Student: The target is a bacterial GAF domain-containing protein.

Target sequence: MNKQPAFDEILELVKESELTGRELREFAMAQLDTLPTYDWSGIYILRGEMLHLDAYVGAATDHTEIPVGRGVCGTAVAENKNQVIVDVRELSNYLSCSAFTRSELVVLIRNGETILGQIDIDGHEIGAFDAQDERFLEDLAALLAYRWE

Starting minibinder: QDISIKILEKLIERLESELDEIGVEMKREGEEGNSESAKEYRRLAEQRKKLRRQANAAMMLLEMKKKAKRAAR

Modelled complex:
């Protein structure tokens, strides 16, 4: 299955939208929810040393505030590096939201060297996300950063 | 034209409310984690994706109508 046409369509929809800020982030997450293996999609905003859940689609979660350095999301900020997790059950630092999550992809949203937040995707299948997904989400992150607020 | 925008906004609110309710049910099933919960979780996930497609279609139409209204000024 070639994923790129769906990624390109979503990027175009977000690019052409006149929305900004939280409304654009909500719109973007809604578009990701149409992708087969994107079983939970959300954005956390970084404020100081804490990630705060902003827009999301999928199951509700108790992980609405995540300290830098904690879990996959907090590690992405602490290391200043995206996280591509093939199998969450092989991690010791994983923050479990659901018994059914098997993989995770975290892509940082930046303005220059400043981390604004991150896109966090959970999948129910092992190995749901690869470099193609990461590049797509980096392009999406750039679009969101330009109209952050 | 304003009436169709208001109708679409109400439809989107209703669909998002239904999606939120499904999300709460999915959280509950995800915490259980047994085989029966897995089946129900999958059913809810499929239902959520179907409703999401409807909500997204309405959101696109709403944006198109708002753009057309602004262009007409």
């Amino acid at each position: 299955m070639n994923k790129q046409p769906a990624f390109d369509e979503i990027l175009e929809l977000v690019k052409e939208s006149e929305l900004t800020g939280r409304e654009l982030r909500e719109f973007a997450m809604a578009q990701l929810d149409t992708l087969p293996t994107y079983d939970w999609s959300g954005i956390y905003i970084l404020r100081g040393e804490m990630l705060h859940l902003d827009a999301y689609v999928g199951a509700a979660t108790d992980h609405t505030e995540i300290p830098v350095g904690r879990g996959v999301c907090g590690t992405a900020v602490a290391e200043n590096k995206n996280q591509v997790i093939v199998d969450v059950r092989e991690l010791s630092n994983y923050l479990s939201c659901s018994a059914f999550t098997r993989s995770e992809l975290v892509v940082l949203i930046r303005n220059g060297e400043t981390i604004l937040g991150q896109i966090d995707i959970d999948g129910h299948e092992i190995g749901a996300f690869d470099a193609q997904d990461e590049r797509f989400l980096e392009d999406l992150a750039a679009l969101l950063a330009y109209r952050w607020e | 034209q304003d009436i169709s925008i208001k109708i679409l906004e109400k439809l989107i609110e209703r669909l998002e409310s239904e999606l939120d309710e499904i999300g709460v049910e999915m959280k509950r099933e995800g915490e259980e984690g047994n085989s029966e919960s897995a089946k129900e979780y999958r059913r809810l996930a499929e239902q959520r994706k179907k409703l999401r497609r409807q909500a997204n279609a309405a959101m696109m139409l709403l944006e198109m109508k708002k753009k057309a209204k602004r262009a007409a000024r």

All structures and binding effects here are computed from modelled interfaces, not measured.

What happens with K49V and M59N?

Tutor: Together they give a large predicted loss, and the starting design remains the template. In the binder's second helix, Lys49 forms a salt bridge with target Asp33 and hydrogen-bonds to the backbone of Asp33, Leu35 and Tyr38, while binder Met59 rests against target Phe27. The variant has no reliable docked structure. Valine cannot make lysine's polar bonds and asparagine suits an aromatic neighbour less well, so either could be responsible.

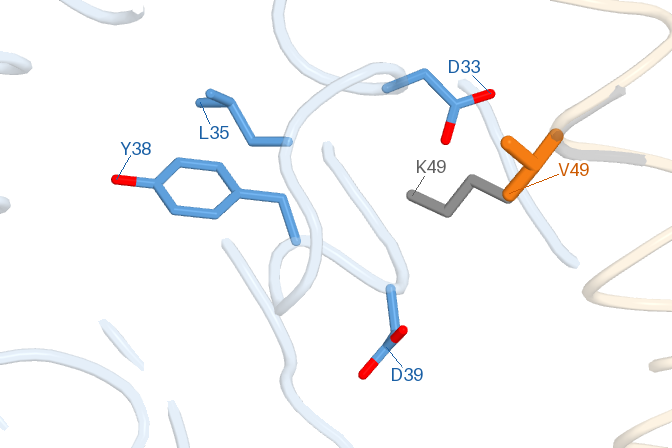
K49V on the earlier design's pose near target Asp33, Leu35, Tyr38 and Asp39, with the old side chain gray, the new one orange and target residues blue. The close-ups each come from a single predicted structure, whose polar contacts are dashed; the text follows the consensus of the predictions, so the two can differ.

Student: What does R42F do?

Tutor: It is predicted to be helpful, and this variant becomes the template. Binder Arg42, in the second helix, has no consistent partner, whereas phenylalanine lies against target Phe100 and His124. A flat, nonpolar ring probably suits those two loop rings better than a flexible, charged chain.

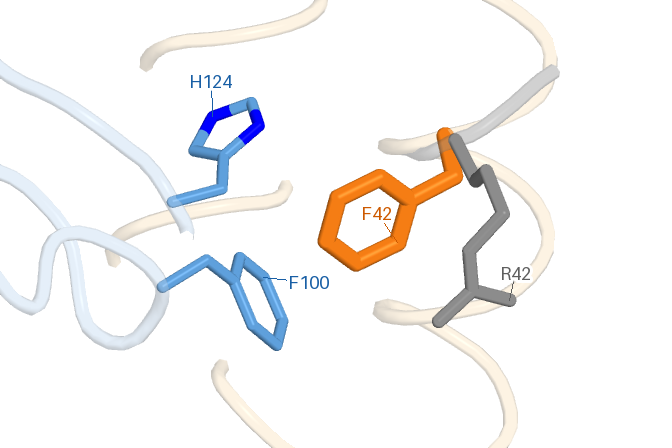
R42F beside target Phe100 and His124.

Student: How about V24H with R70G?

Tutor: The pair is predicted to be harmless, but without a gain it isn't kept. In the binder's first helix, Val24 only grazes target Ala60, and histidine makes fuller contact. Near the end of the second helix, glycine gives up Arg70's salt bridge to target Glu18. Both effects may be small, or they may cancel.

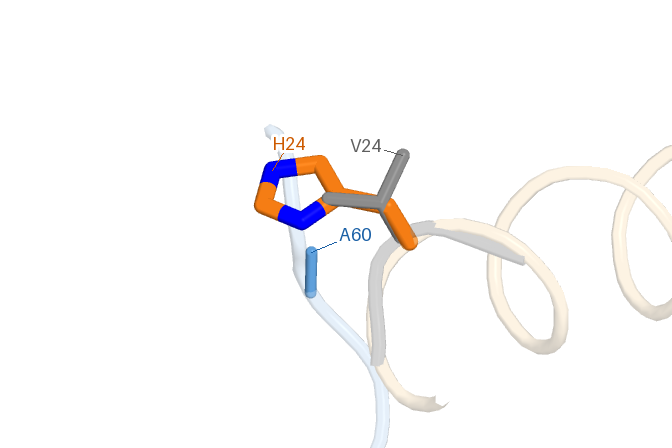
V24H beside target Ala60.

Student: And E31I with N56T?

Tutor: There is no clear predicted change, so the template stays. Isoleucine removes binder Glu31's negative charge from beside target Asp62, but scarcely reaches Asp62 or Cys97. Binder Asn56 hydrogen-bonds to the backbone of target Ala30, while threonine just brushes Ala30 and Gln31. Binder Arg52 also trades its Ala30 contact and Asp33 salt bridge for contact with target Val57. Relief of repulsion might offset the lost bonds.

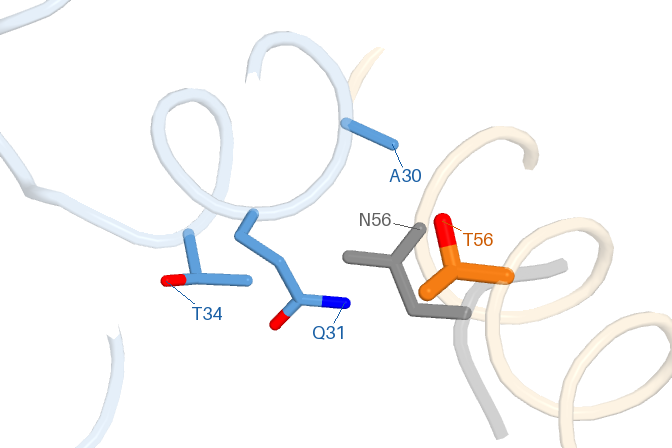
N56T near target Ala30, Gln31 and Thr34.

Student: What comes of A38R?

Tutor: It is predicted to be harmless and is left behind. Binder Ala38, in the second helix, sits against target Phe100, and so does arginine. The site apparently has room for a long side chain without rewarding it. Two hydrogen bonds disappear elsewhere, from binder Arg48 to target Asp39 and from binder Glu63 to target Ser17, at no evident cost.

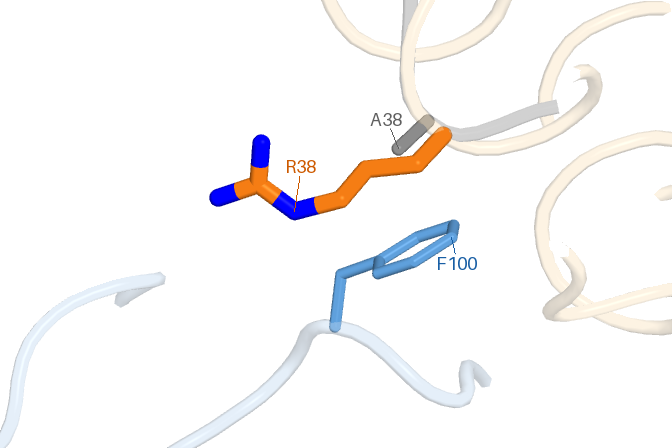
A38R beside target Phe100.

Student: What about E31R together with R52F?

Tutor: That combination is predicted to be very harmful, and it is dropped. Binder Arg52 lies against target Ala30 and pairs with Asp33, a charge interaction phenylalanine cannot make. Arginine at binder position 31 might be expected to attract target Asp62, but the variant finds no dependable pose. Its contacts are therefore unknown, and neither mutation can be singled out.

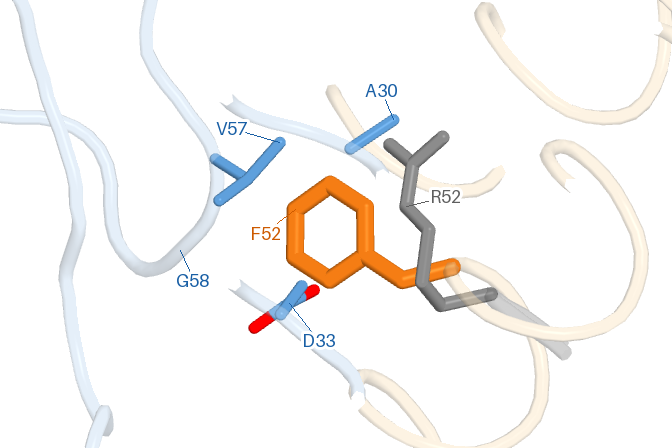
R52F on the earlier design's pose, near target Ala30, Asp33, Val57 and Gly58.

Student: How does R48N fare?

Tutor: It brings a predicted loss, so the template holds. From the binder's second helix, Arg48 forms a salt bridge with target Asp33, hydrogen-bonds to the Asp39 backbone and lies against Gly58. Asparagine hardly reaches Asp33 or Gly58, and binder Arg52 loses its own bridge to Asp33. This acidic patch seems to need both length and positive charge at position 48.

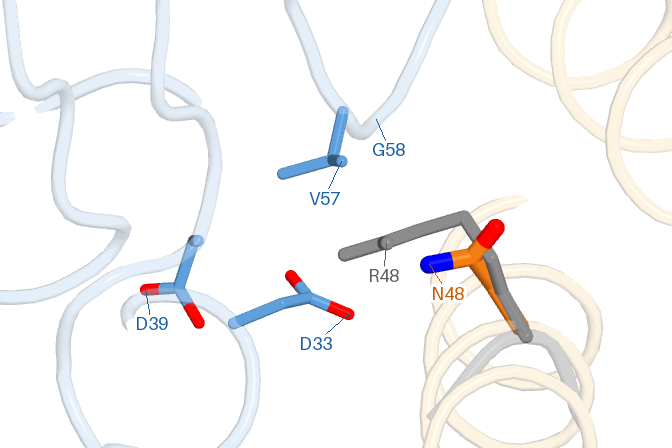
R48N near target Asp33, Asp39, Val57 and Gly58.

Student: What is the result of R52Q with E63D?

Tutor: A large predicted loss, and neither is carried forward. Glutamine removes the charge that binder Arg52 offers target Asp33. Aspartate shortens binder Glu63, which hydrogen-bonds to target Ser17 from farther along the second helix. No convincing complex emerges, so this round cannot divide the blame.

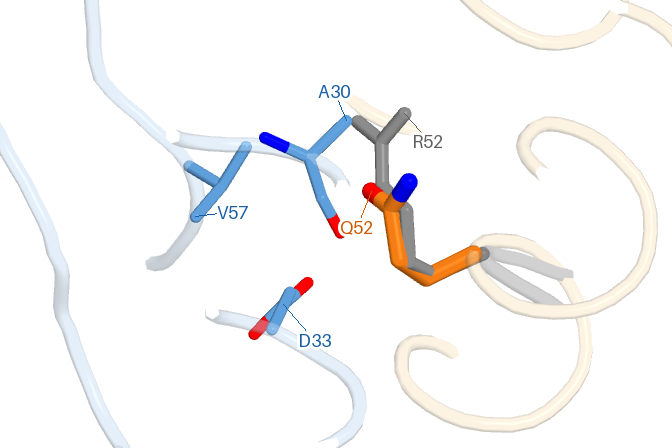
R52Q on the earlier design's pose, near target Ala30, Asp33 and Val57.

Student: And E63D alone?

Tutor: By itself it is predicted to be harmless, and the template is unchanged. The shorter acid loses the bond to target Ser17, and binder Lys67 slips off target Glu18, so those contacts look dispensable. The previous round's loss then points to R52Q in that setting, or to the combination.

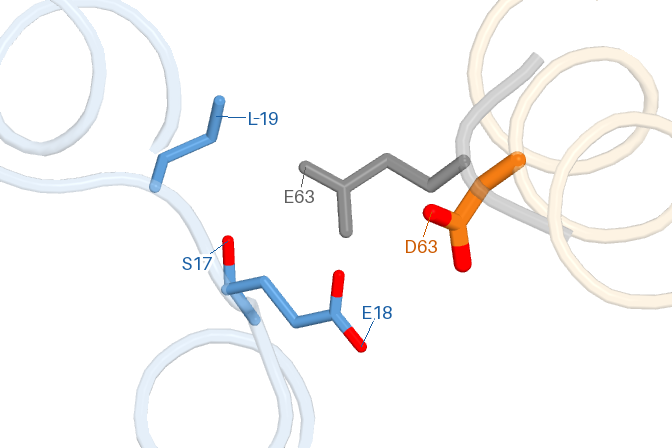
E63D near target Ser17, Glu18 and Leu19.

Student: What do K27L and E63T do?

Tutor: They are predicted to be strongly harmful and are discarded. Binder Lys27, in the first helix, runs along target Ala60 and Thr61 to form a salt bridge with Asp62. Leucine keeps only the Ala60 contact. Binder Thr63 loses the bond to target Ser17, but aspartate did that harmlessly. The missing lysine is thus the likelier cause, although it isn't tested alone.

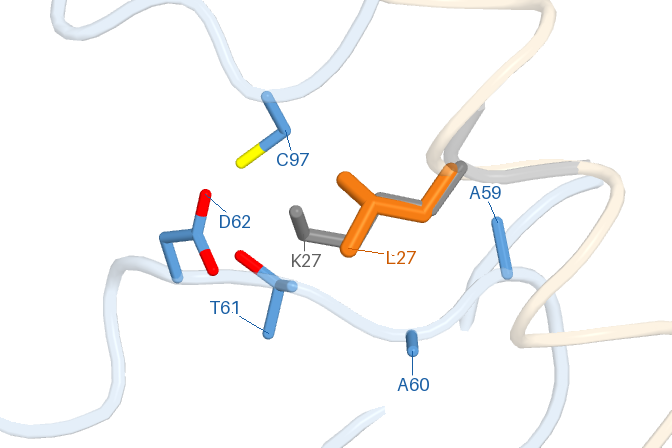
K27L near target Ala59, Ala60, Thr61, Asp62 and Cys97.

Student: What if the mutation is E63R?

Tutor: The predicted effect is neutral, so it isn't adopted. Arginine exchanges the bond to target Ser17 for a salt bridge with Glu16 and a hydrogen bond to the Leu13 backbone. Meanwhile, binder Asn56, Met59 and Lys67 lose packing against target Ala30, Phe27 and Glu18, respectively. The new bonds may simply be balanced by a looser fit nearby.

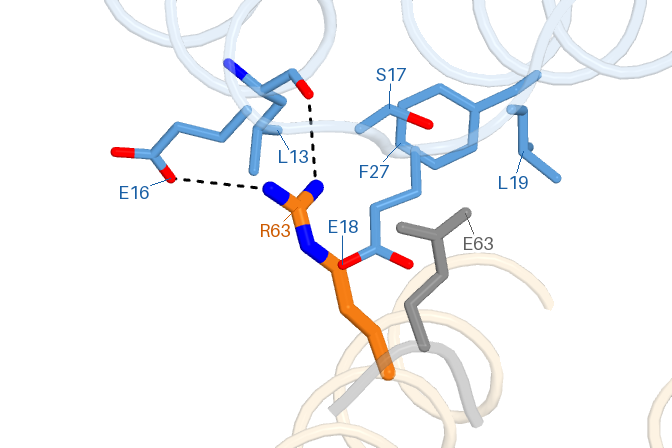
E63R among target Leu13, Glu16, Ser17, Glu18, Leu19 and Phe27.

Student: How do E29M and R48I turn out?

Tutor: The predicted loss is large, and the template stays. Binder position 29, in the first helix, only skims target Phe100 as either glutamate or methionine. Binder Ile48 still touches target Gly58 but cannot bond to Asp33 or Asp39, and binder Arg52 again loses its salt bridge. The resemblance to R48N implicates position 48, though E29M may contribute.

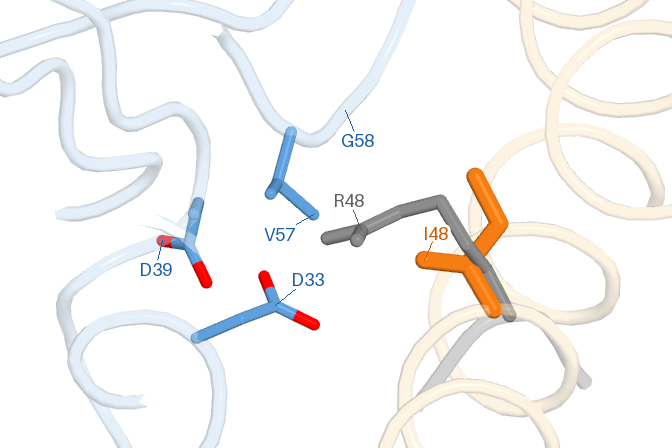
R48I near target Asp33, Asp39, Val57 and Gly58.

Student: What about R70K?

Tutor: This swap is predicted to be harmless and isn't retained. Like the binder's arginine, lysine is long and positive, and it keeps the salt bridge to target Glu18.

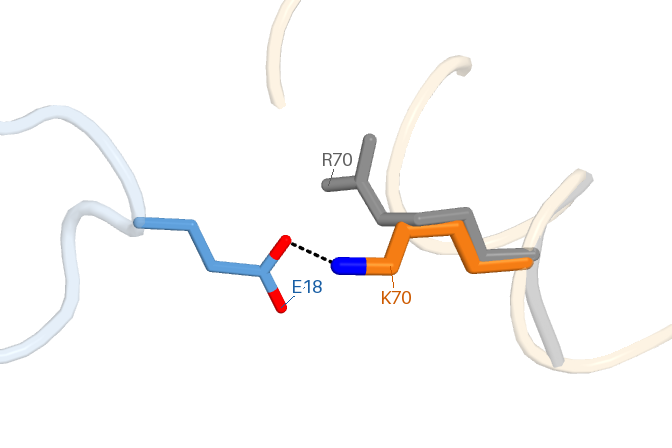
R70K beside target Glu18.

Student: What happens when A45H is paired with R52Q?

Tutor: There is a predicted gain, and both enter the template, joining R42F. Binder Ala45, in the second helix, has no stable contact, whereas histidine reaches target His124 and hydrogen-bonds to Asp39. Binder Gln52 gives up the salt bridge but lies against target Asp33 and Val57. Binder Lys49 also settles against Asp33, while binder Met59 leaves target Phe27.

Histidine plausibly fills an unused polar site, which might explain why glutamine is tolerated here but not alongside E63D. Neither mutation is tested alone, so the credit belongs to the pair.

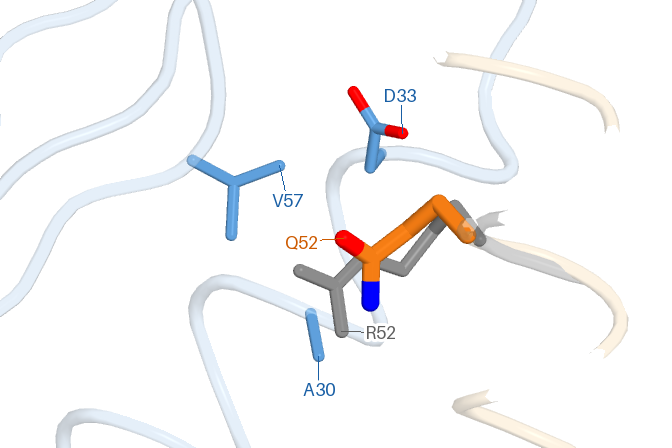
R52Q near target Ala30, Asp33 and Val57.

Student: And G23S with G30S?

Tutor: They are predicted to be harmless, with no gain to carry forward. These first-helix glycines make backbone hydrogen bonds, binder Gly23 to target Ala60 and binder Gly30 to target Ala99. Ser23 keeps its bond, adds one to the target's Gly58 backbone and touches Ala59 and Ala60. Ser30 trades its bond for contact with target Phe100. Small side chains seem to fit, but the added contacts bring no net benefit.

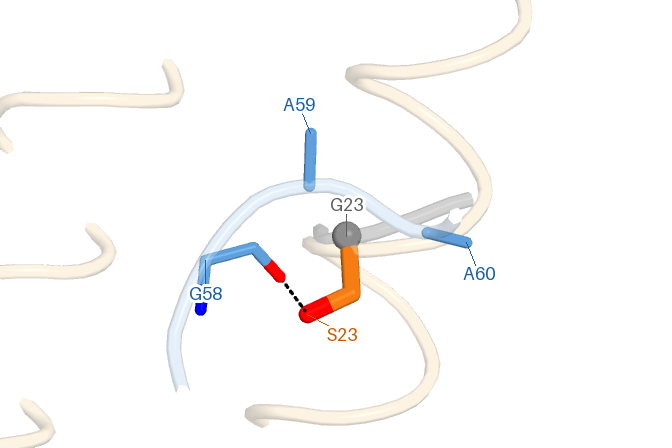
G23S beside target Gly58, Ala59 and Ala60.

Student: What does R70L do?

Tutor: It is predicted to be very harmful and is rejected. Leucine cannot keep binder Arg70's salt bridge to target Glu18, and no trustworthy pose results. Yet glycine also lost that bridge without a net penalty, albeit with V24H on an earlier template. The contacts don't explain the difference.

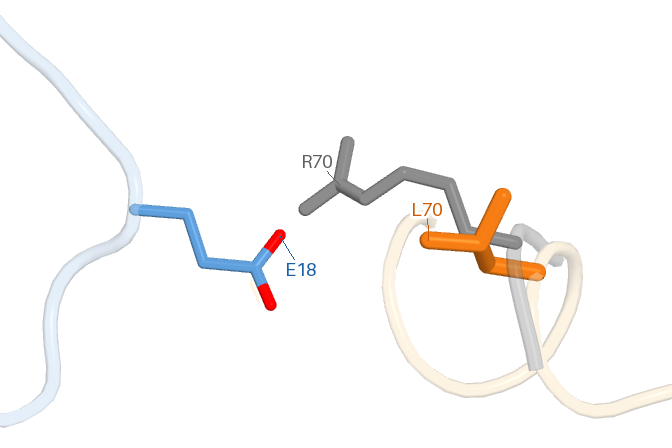
R70L on the earlier design's pose, near target Glu18.

Student: How about K27M with R70M?

Tutor: A large predicted loss follows, leaving the template in place. Methionine is long but uncharged, so it can replace neither binder Lys27's salt bridge to target Asp62 nor binder Arg70's to target Glu18. The binder has no well-defined placement. Variants with leucine at either position also fared badly, so both mutations are suspects.

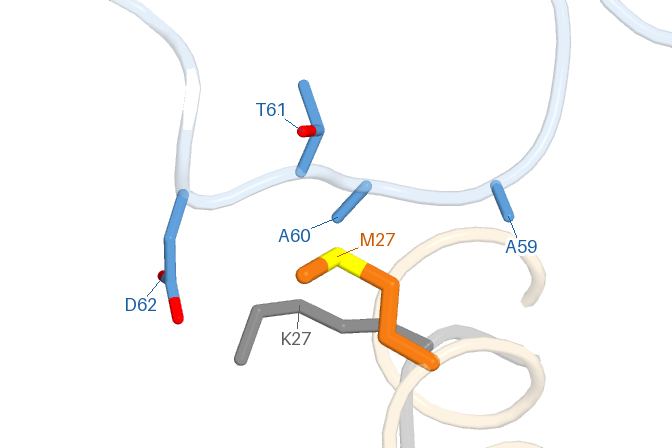
K27M on the earlier design's pose, near target Ala59, Ala60, Thr61 and Asp62.

Student: What is the effect of E63F?

Tutor: It is predicted to make little difference and isn't kept. In this template, binder Glu63 hydrogen-bonds to the backbone of target Glu18, a residue phenylalanine only brushes. Binder Met60 loses target Leu13, and binder Lys67 loses target Glu16 and Glu18. That tolerance suggests these contacts contribute little.

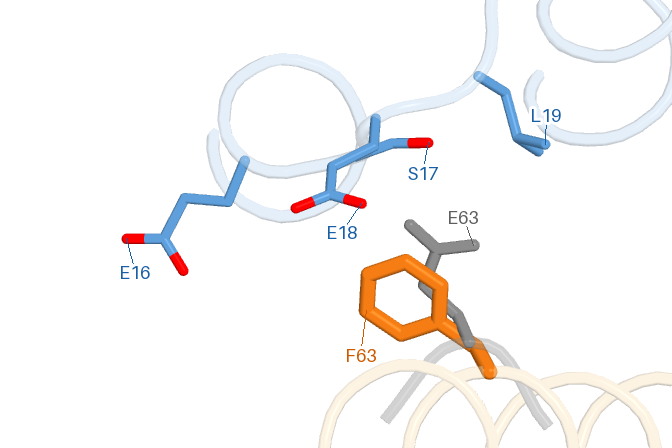
E63F near target Glu16, Ser17, Glu18 and Leu19.

Student: And K27D with Y41A?

Tutor: The two are predicted to be severely harmful and are set aside. Replacing binder Lys27 with aspartate would put a negative charge near target Asp62. Alanine removes the ring of binder Tyr41, which lies against target Phe100 and His124 and hydrogen-bonds to the latter. Repulsion and lost packing are both plausible causes, but there is no credible pose to help separate them.

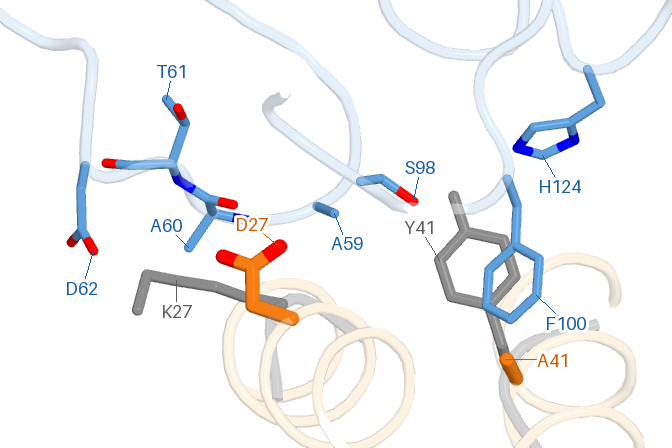
K27D and Y41A on the earlier design's pose, near target Ala59, Ala60, Thr61, Asp62, Ser98, Phe100 and His124.

Student: Which design comes out best overall?

Tutor: The one carrying R42F, A45H and R52Q. Its predicted gain over the start is large, and its interface is modelled with confidence.

Final sequence: QDISIKILEKLIERLESELDEIGVEMKREGEEGNSESAKEYFRLHEQRKKLQRQANAAMMLLEMKKKAKRAAR

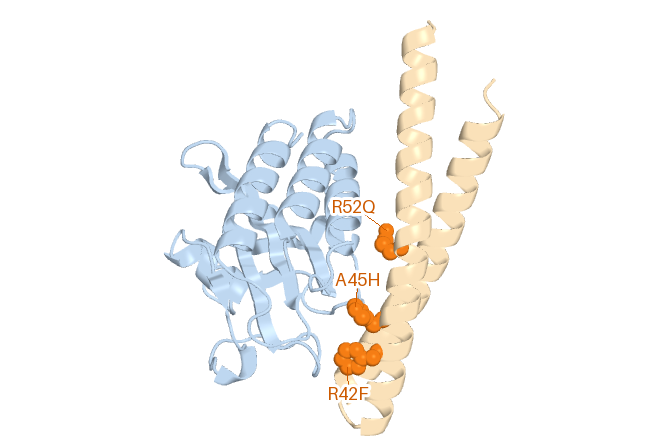
The whole final complex, with the target pale blue, the binder pale orange and side chains that differ from the start as orange spheres.

Student: So what does this target want from a binder?

Tutor: The predictions favor aromatic rings against target Phe100 and His124, most clearly binder Phe42, with Tyr41 beside it. Around target Asp33 and Asp39, they favor long, positive side chains at binder positions 48 and 49, with His45 and Gln52 as a pair. Binder Lys27 suits target Asp62, and glycine or serine fits at binder positions 23 and 30, close to the target's loops. The support for Lys27, Tyr41 and Lys49 comes only from double mutations.

Binder position 38 accepts alanine or arginine, and position 63 tolerates very different side chains. Arginine or lysine suits position 70, opposite target Glu18. The predictions argue against leucine there, against shorter, uncharged residues at 48, and, less directly, against removing the positive charge at 27 or 49 or the ring at 41.